Student: The target is a DUF167 family protein, with this sequence: MVLKADRQIFAPAFSSDGDGVRLSVRVTPRAGRTGIDGLVVDADGRASVQVRLVAAPVEGAANASLIAALAAALNLRKRDITIRSGATSRQKILHLAGDAPAIVERLELLLNPTGP

The starting design is a 94-residue minibinder: SNNYFSKFGRFLEDLETAVYEQALKAQKYILKNKGKSYEEVKKELKKRLLKAQNKVVKEHRKKIPLNPAFLKQAGEAAVKVFEKMLKLAWKLIQ

The two are predicted to dock like this:
Amino acid sequence: MVLKADRQIFAPAFSSDGDGVRLSVRVTPRAGRTGIDGLVVDADGRASVQVRLVAAPVEGAANASLIAALAAALNLRKRDITIRSGATSRQKILHLAGDAPAIVERLELLLNPTGP
Amino acid sequence: SNNYFSKFGRFLEDLETAVYEQALKAQKYILKNKGKSYEEVKKELKKRLLKAQNKVVKEHRKKIPLNPAFLKQAGEAAVKVFEKMLKLAWKLIQ
């Protein structure tokens, strides 16, 4: 008998999804400065990109700041970024509309910068 | 597995494959070692899982930087799932 988990062990932080990229983010509001801290994995195997935001932990302010920071970092329009789930949560799923290979490449560069 | 092409995603997919392969081998190990306690079986099979994980990390570290915190978190999640699979296999074989 082959053992089978109820679901995948790991969920990737970002992957191609239709006409763009699905991105999992974990937000830390009220940080000293806005920044992308890298990848994290929770106890259930879910990977996310950790993002620090200066914005207060008020839902609208944090979401707007997150969208603005990602749009700038990924060279996307704010309208190309939608929150698919977790609007009131620190753990969010976003959709990034656009050329998926290009967006994935940009994300990998942000998470793996070539030296200072 | 499907629809993601990131190097980090491929690492996680290979780590998941290693867990499933070790869980399959665990069933054979339990059958061949029926005189051992659950704790003895778990200790040996976790050791084998850690070796398999290290092989995956070594292969992927050539291609991407895998920071220690990310590796620790991923490894702990993998062990947690493996222990659940092992406990189920143990119950089914008893």

Where do they meet?

Tutor: Every structure and binding outcome here is computed rather than measured. Binder helix 1 lies along a target loop containing I9 and F10, while binder helix 3 covers the target strand from L39 to V41. The binder's N-terminal end sits by target strand residues F14 and S16 and the target helix bearing E108 and L111. Each trial mutates the template, meaning the best design so far, and is compared with it.

Student: What does L12R/A78I do?

Tutor: The modelled interaction gets weaker. Binder L12 in helix 1 rests against target F10, and A78 in helix 3 grazes the same residue. The variant has no reliable pose, so its contacts are unknown. Arginine may bring charge into a hydrophobic patch, or isoleucine may crowd it, but the trial cannot separate them.

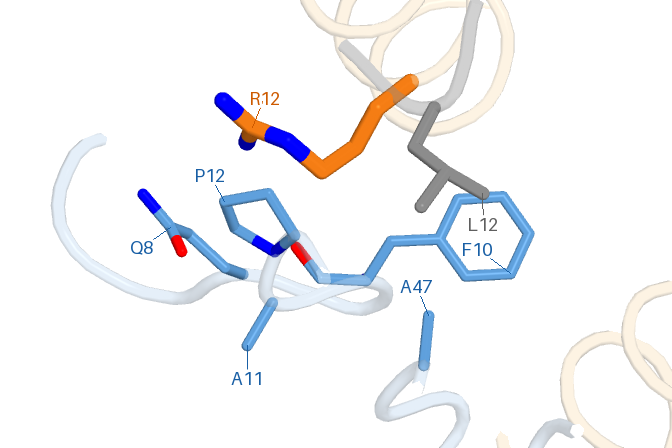
Binder mutation L12R is shown near target F10, A11 and P12, with the old side chain gray, the new one orange and target residues blue. The close-ups each come from a single predicted structure, whose polar contacts are dashed; a bond that most other predictions lack is treated as absent in the text.

Student: How about F8L?

Tutor: It is predicted to be damaging. Binder F8, early in helix 1, sits between L39 on the target strand and E108 and L111 on the target helix. With leucine, the binder cannot be placed confidently. Leucine is also hydrophobic, so the size or flat shape of the ring probably matters.

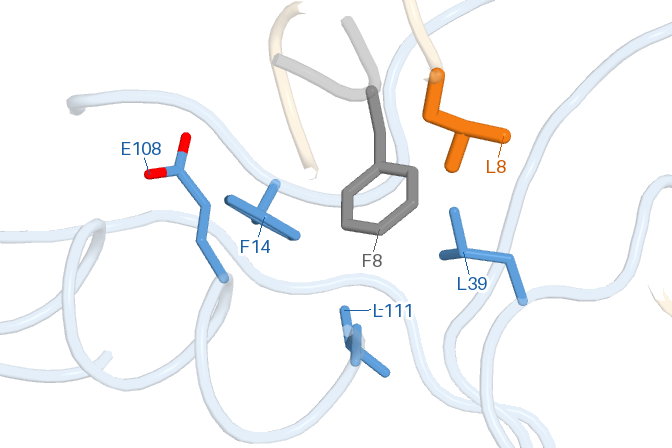
Binder mutation F8L is shown with target F14, L39, E108 and L111.

Student: And Y4I?

Tutor: The modelled interaction is essentially unchanged, and the template stays. Binder Y4, in the N-terminal loop, only brushes target S15 and S16, and isoleucine finds no lasting partner. Elsewhere, binder A74 gains contact with target F10. The tyrosine ring seems to contribute little in this template.

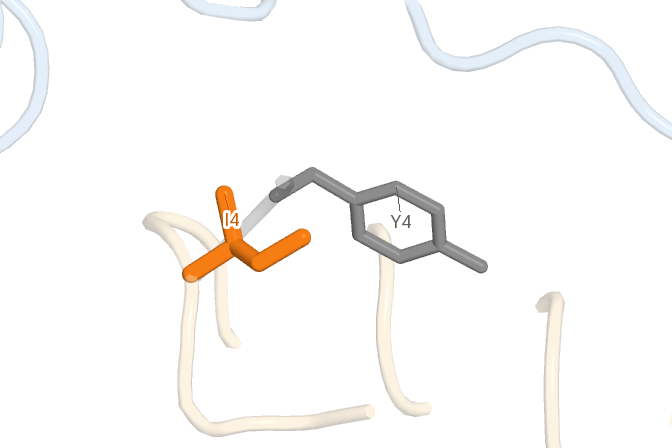
Binder mutation Y4I is shown with the old binder laid onto the new pose and no target residue close enough to draw.

Student: What happens with Q73M?

Tutor: That is computed to be unfavorable. Binder Q73 in helix 3 lies against target V40 and V41 and hydrogen-bonds to the V41 backbone. Methionine has similar reach but no amide. The variant's pose is uncertain, though losing that bond is a plausible cause.

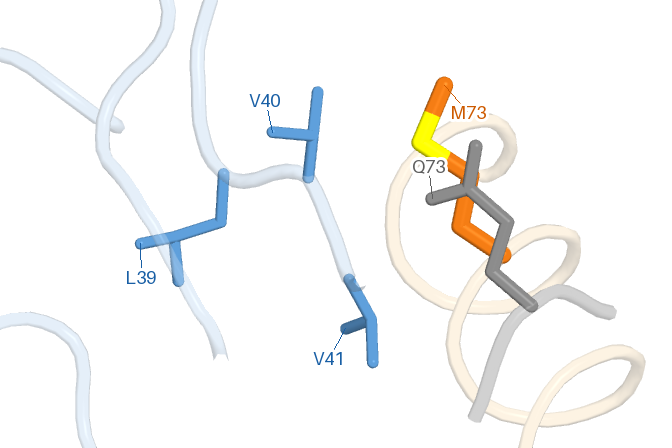
Binder mutation Q73M is shown beside target L39, V40 and V41.

Student: And E16N/Q73L together?

Tutor: The modelled interaction gets weaker, and no dependable pose emerges. Binder E16 in helix 1 lies along target Q8, I9 and F10 and hydrogen-bonds to the I9 backbone. Asparagine may be too short to do this, while leucine at 73 cannot form glutamine's bond to target V41. Either mutation, or both, could be responsible.

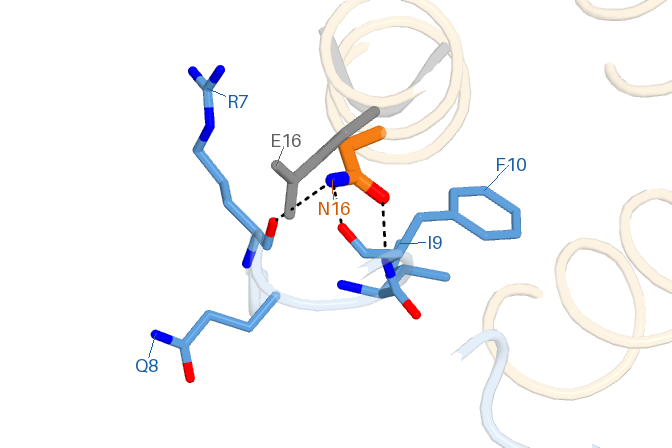
Binder mutation E16N is shown with target R7, Q8, I9 and F10.

Student: What about F5L?

Tutor: It is predicted to be advantageous, and the variant becomes the template. Binder F5, in the N-terminal loop, leans on target S16, whereas leucine just skims P12 and S15. Those light contacts do not explain the gain. The loop may settle differently, since binder Y4 and S6 engage the target more in the new template.

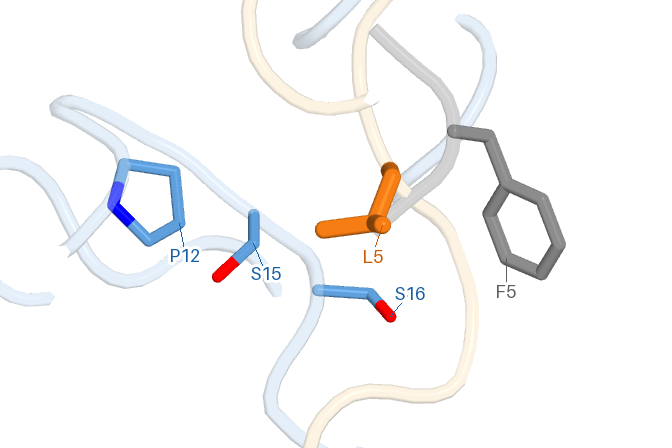
Binder mutation F5L is shown near target P12, S15 and S16.

Student: How does L92E fare?

Tutor: It is computed to be unfavorable. Binder L92, late in helix 3, has no persistent contact with the target, and glutamate only grazes target V2. The contacts offer no clear explanation, though an effect on the binder's own packing is possible.

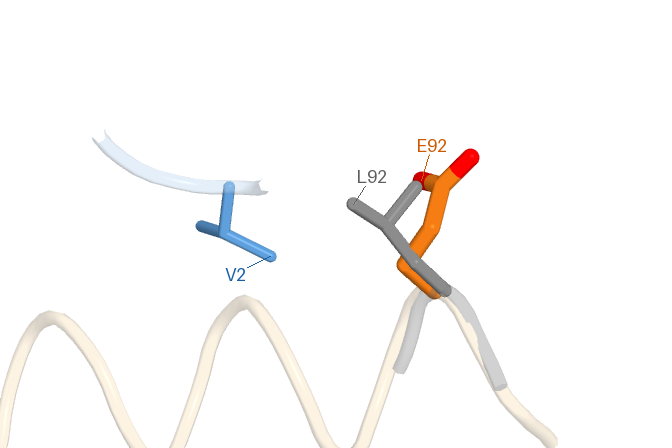
Binder mutation L92E is shown with target V2, the old binder laid onto the new pose.

Student: What comes of G9I/A89V?

Tutor: The modelled interaction gets much weaker. Binder G9 in helix 1 lightly touches target P12, while A89 in helix 3 has no regular target partner. The variant cannot be positioned reliably. A branched side chain may not fit where glycine approaches the proline, but valine could also disturb the binder's fold.

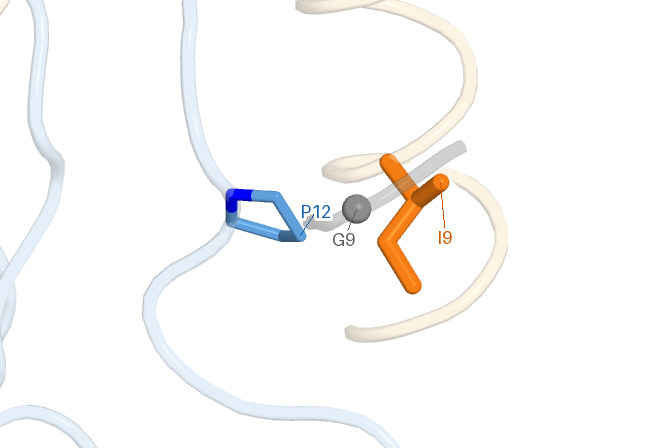
Binder mutation G9I is shown next to target P12.

Student: And E16Q?

Tutor: That mutation is predicted to be damaging. Glutamine matches the length of binder E16 but swaps its carboxylate for a neutral amide. There is no trustworthy pose to inspect, so I can only infer that the charged group is the better hydrogen-bond acceptor for the backbone of target I9.

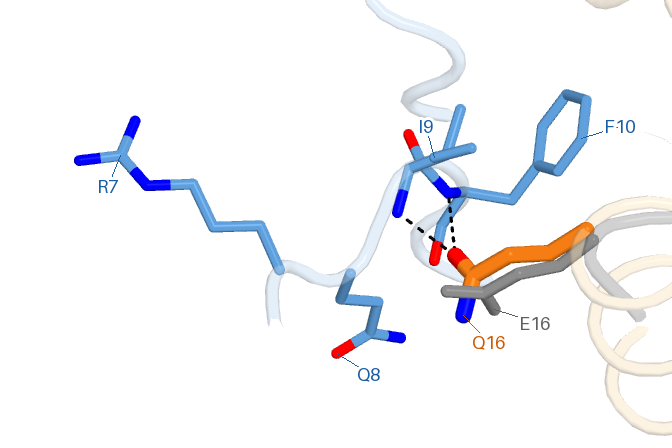
Binder mutation E16Q is shown alongside target R7, Q8, I9 and F10.

Student: What does E16L/K80E give?

Tutor: The pair is computed to be strongly unfavorable, with the pose left unresolved. Leucine cannot reproduce the hydrogen bond from binder E16 to target I9. Binder K80 in helix 3 forms a salt bridge with target D44 in the starting design, though in this template it only skims A43 and D44. Glutamate there might repel D44, but each mutation's share is unknown.

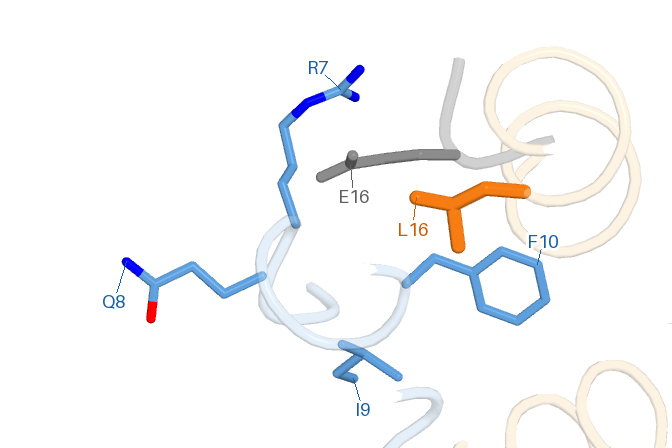
Binder mutation E16L is shown near target R7, Q8, I9 and F10.

Student: How about Y4D?

Tutor: The modelled interaction gets weaker. In this template, binder Y4 rests on target P101 and its backbone hydrogen-bonds with target S16. The aspartate variant has no convincing pose. A short, charged side chain probably suits the nonpolar proline poorly. That fits isoleucine being tolerated here, although that trial uses the earlier template.

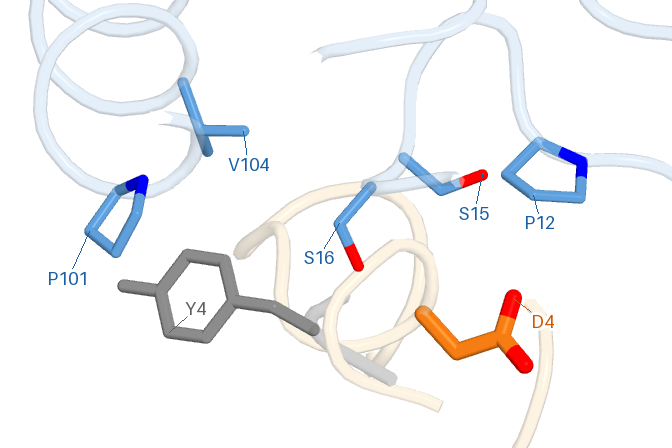
Binder mutation Y4D is shown with target S16, P101 and V104, the variant laid onto the earlier design's pose.

Student: What is the result for E16G?

Tutor: It is predicted to be damaging. Glycine gives up the hydrogen bond to target I9 and the packing along that loop, keeping only a faint touch on F10. Binder V19 also loses target I9, and binder Y20 loses a hydrogen bond to the backbone of target R7. In return, binder E13 forms a salt bridge with R7, and binder Y20 and V81 meet target K4 and F10 respectively. These apparently cannot make up for glutamate's hold on the loop.

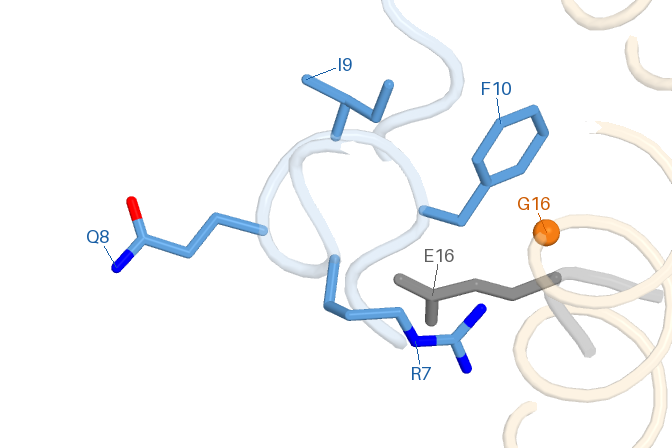
Binder mutation E16G is shown beside target R7, Q8, I9 and F10.

Student: And S6R?

Tutor: The modelled interaction gets far weaker. Binder S6, just before helix 1, nestles against target F14 and E108. Arginine could in principle pair with that glutamate, but the variant finds no clear placement. The space is probably too tight for such a long side chain.

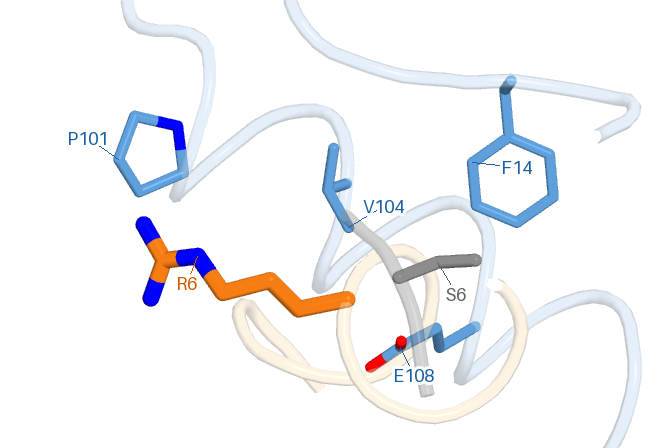
Binder mutation S6R is shown with target F14, P101, V104 and E108, the variant laid onto the earlier design's pose.

Student: What does A77V do?

Tutor: It is computed to be strongly favorable, and it joins F5L in the template. Binder A77 in helix 3 only just reaches target F10, D42, A43 and G45. Valine sits firmly against F10, A43 and G45. Its extra methyl groups likely fill a gap there and bury more nonpolar surface.

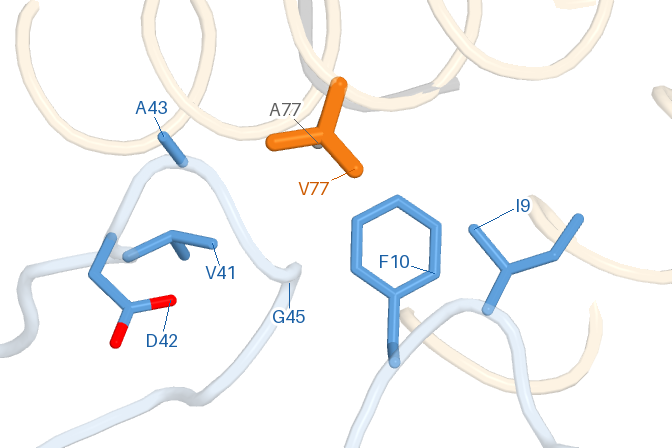
Binder mutation A77V is shown among target F10, D42, A43 and G45.

Student: And N67E/A69K?

Tutor: The modelled interaction gets stronger, so both mutations enter the template. In the loop before helix 3, binder N67 brushes target L39, while the new glutamate brushes D37. Binder A69 in helix 3 has no stable partner, but lysine lies against target V40, perhaps using its long hydrocarbon stem. Binder E16 also gains a hydrogen bond to the backbone of target F10. The added contacts may explain the gain, but neither mutation can be credited alone.

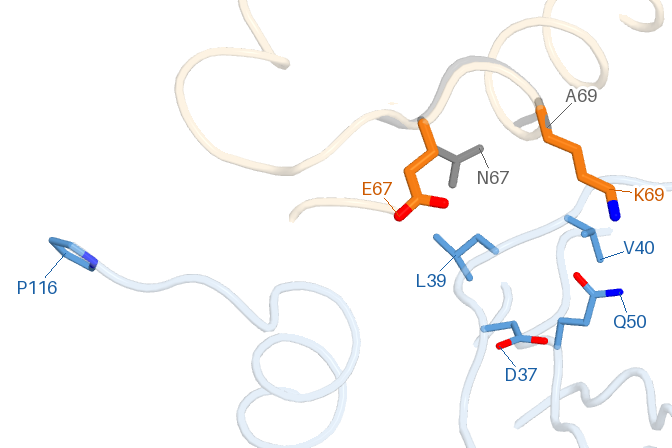
Binder mutations N67E/A69K are shown with target D37, L39, V40 and Q50.

Student: What about Y20K/V81S?

Tutor: The pair is predicted to be tolerated, with no clear change, so it is not carried forward. Binder Y20 in helix 1 and V81 in helix 3 both contact target I9, as do their replacements. Lysine also reaches target A5 and hydrogen-bonds to the backbones of A5 and R7, while binder E16 gains packing against target F10. These gains may merely offset the loss of hydrophobic bulk.

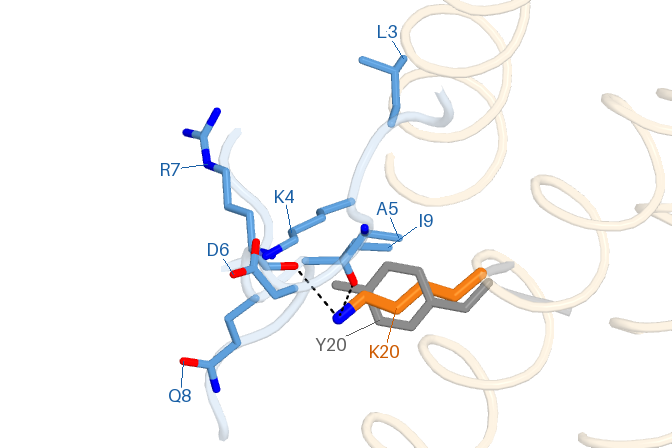
Binder mutation Y20K is shown near target A5, R7 and I9.

Student: Which design comes out best overall?

Tutor: The one carrying F5L/N67E/A69K/A77V, whose modelled interaction is much stronger than the starting design's and whose interface is predicted with confidence: SNNYLSKFGRFLEDLETAVYEQALKAQKYILKNKGKSYEEVKKELKKRLLKAQNKVVKEHRKKIPLEPKFLKQAGEVAVKVFEKMLKLAWKLIQ

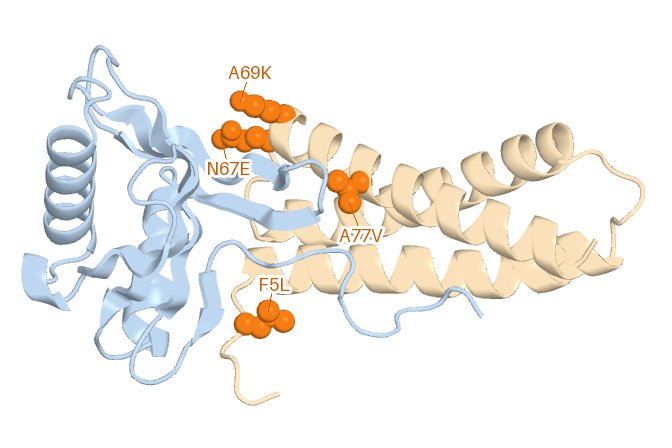
The whole final complex is shown with the target pale blue, the binder pale orange and the side chains that differ from the start as orange spheres.

Student: So what does this target want from a binder?

Tutor: The predictions favor a largely hydrophobic cover over target I9 and F10, supplied by binder L12, L15, V19, Y20, A74, V77 and V81. Valine at 77 gives the clearest gain from a single mutation, while 20 and 81 tolerate lysine and serine together. Binder F8 and F70 cover target L39, and position 8 prefers the aromatic ring to leucine.

They also favor side chains that hydrogen-bond to the target backbone: binder glutamate at 16 for target I9 and F10, and glutamine at 73 for target V41. Around these, the preferred binder has leucine at 5, and glutamate at 67 together with lysine at 69.

On the binder, the predictions argue against replacing E16 or Q73, and against arginine at 6, aspartate at 4 or glutamate at 92. They also disfavor L12R/A78I, G9I/A89V and E16L/K80E, each judged as a pair.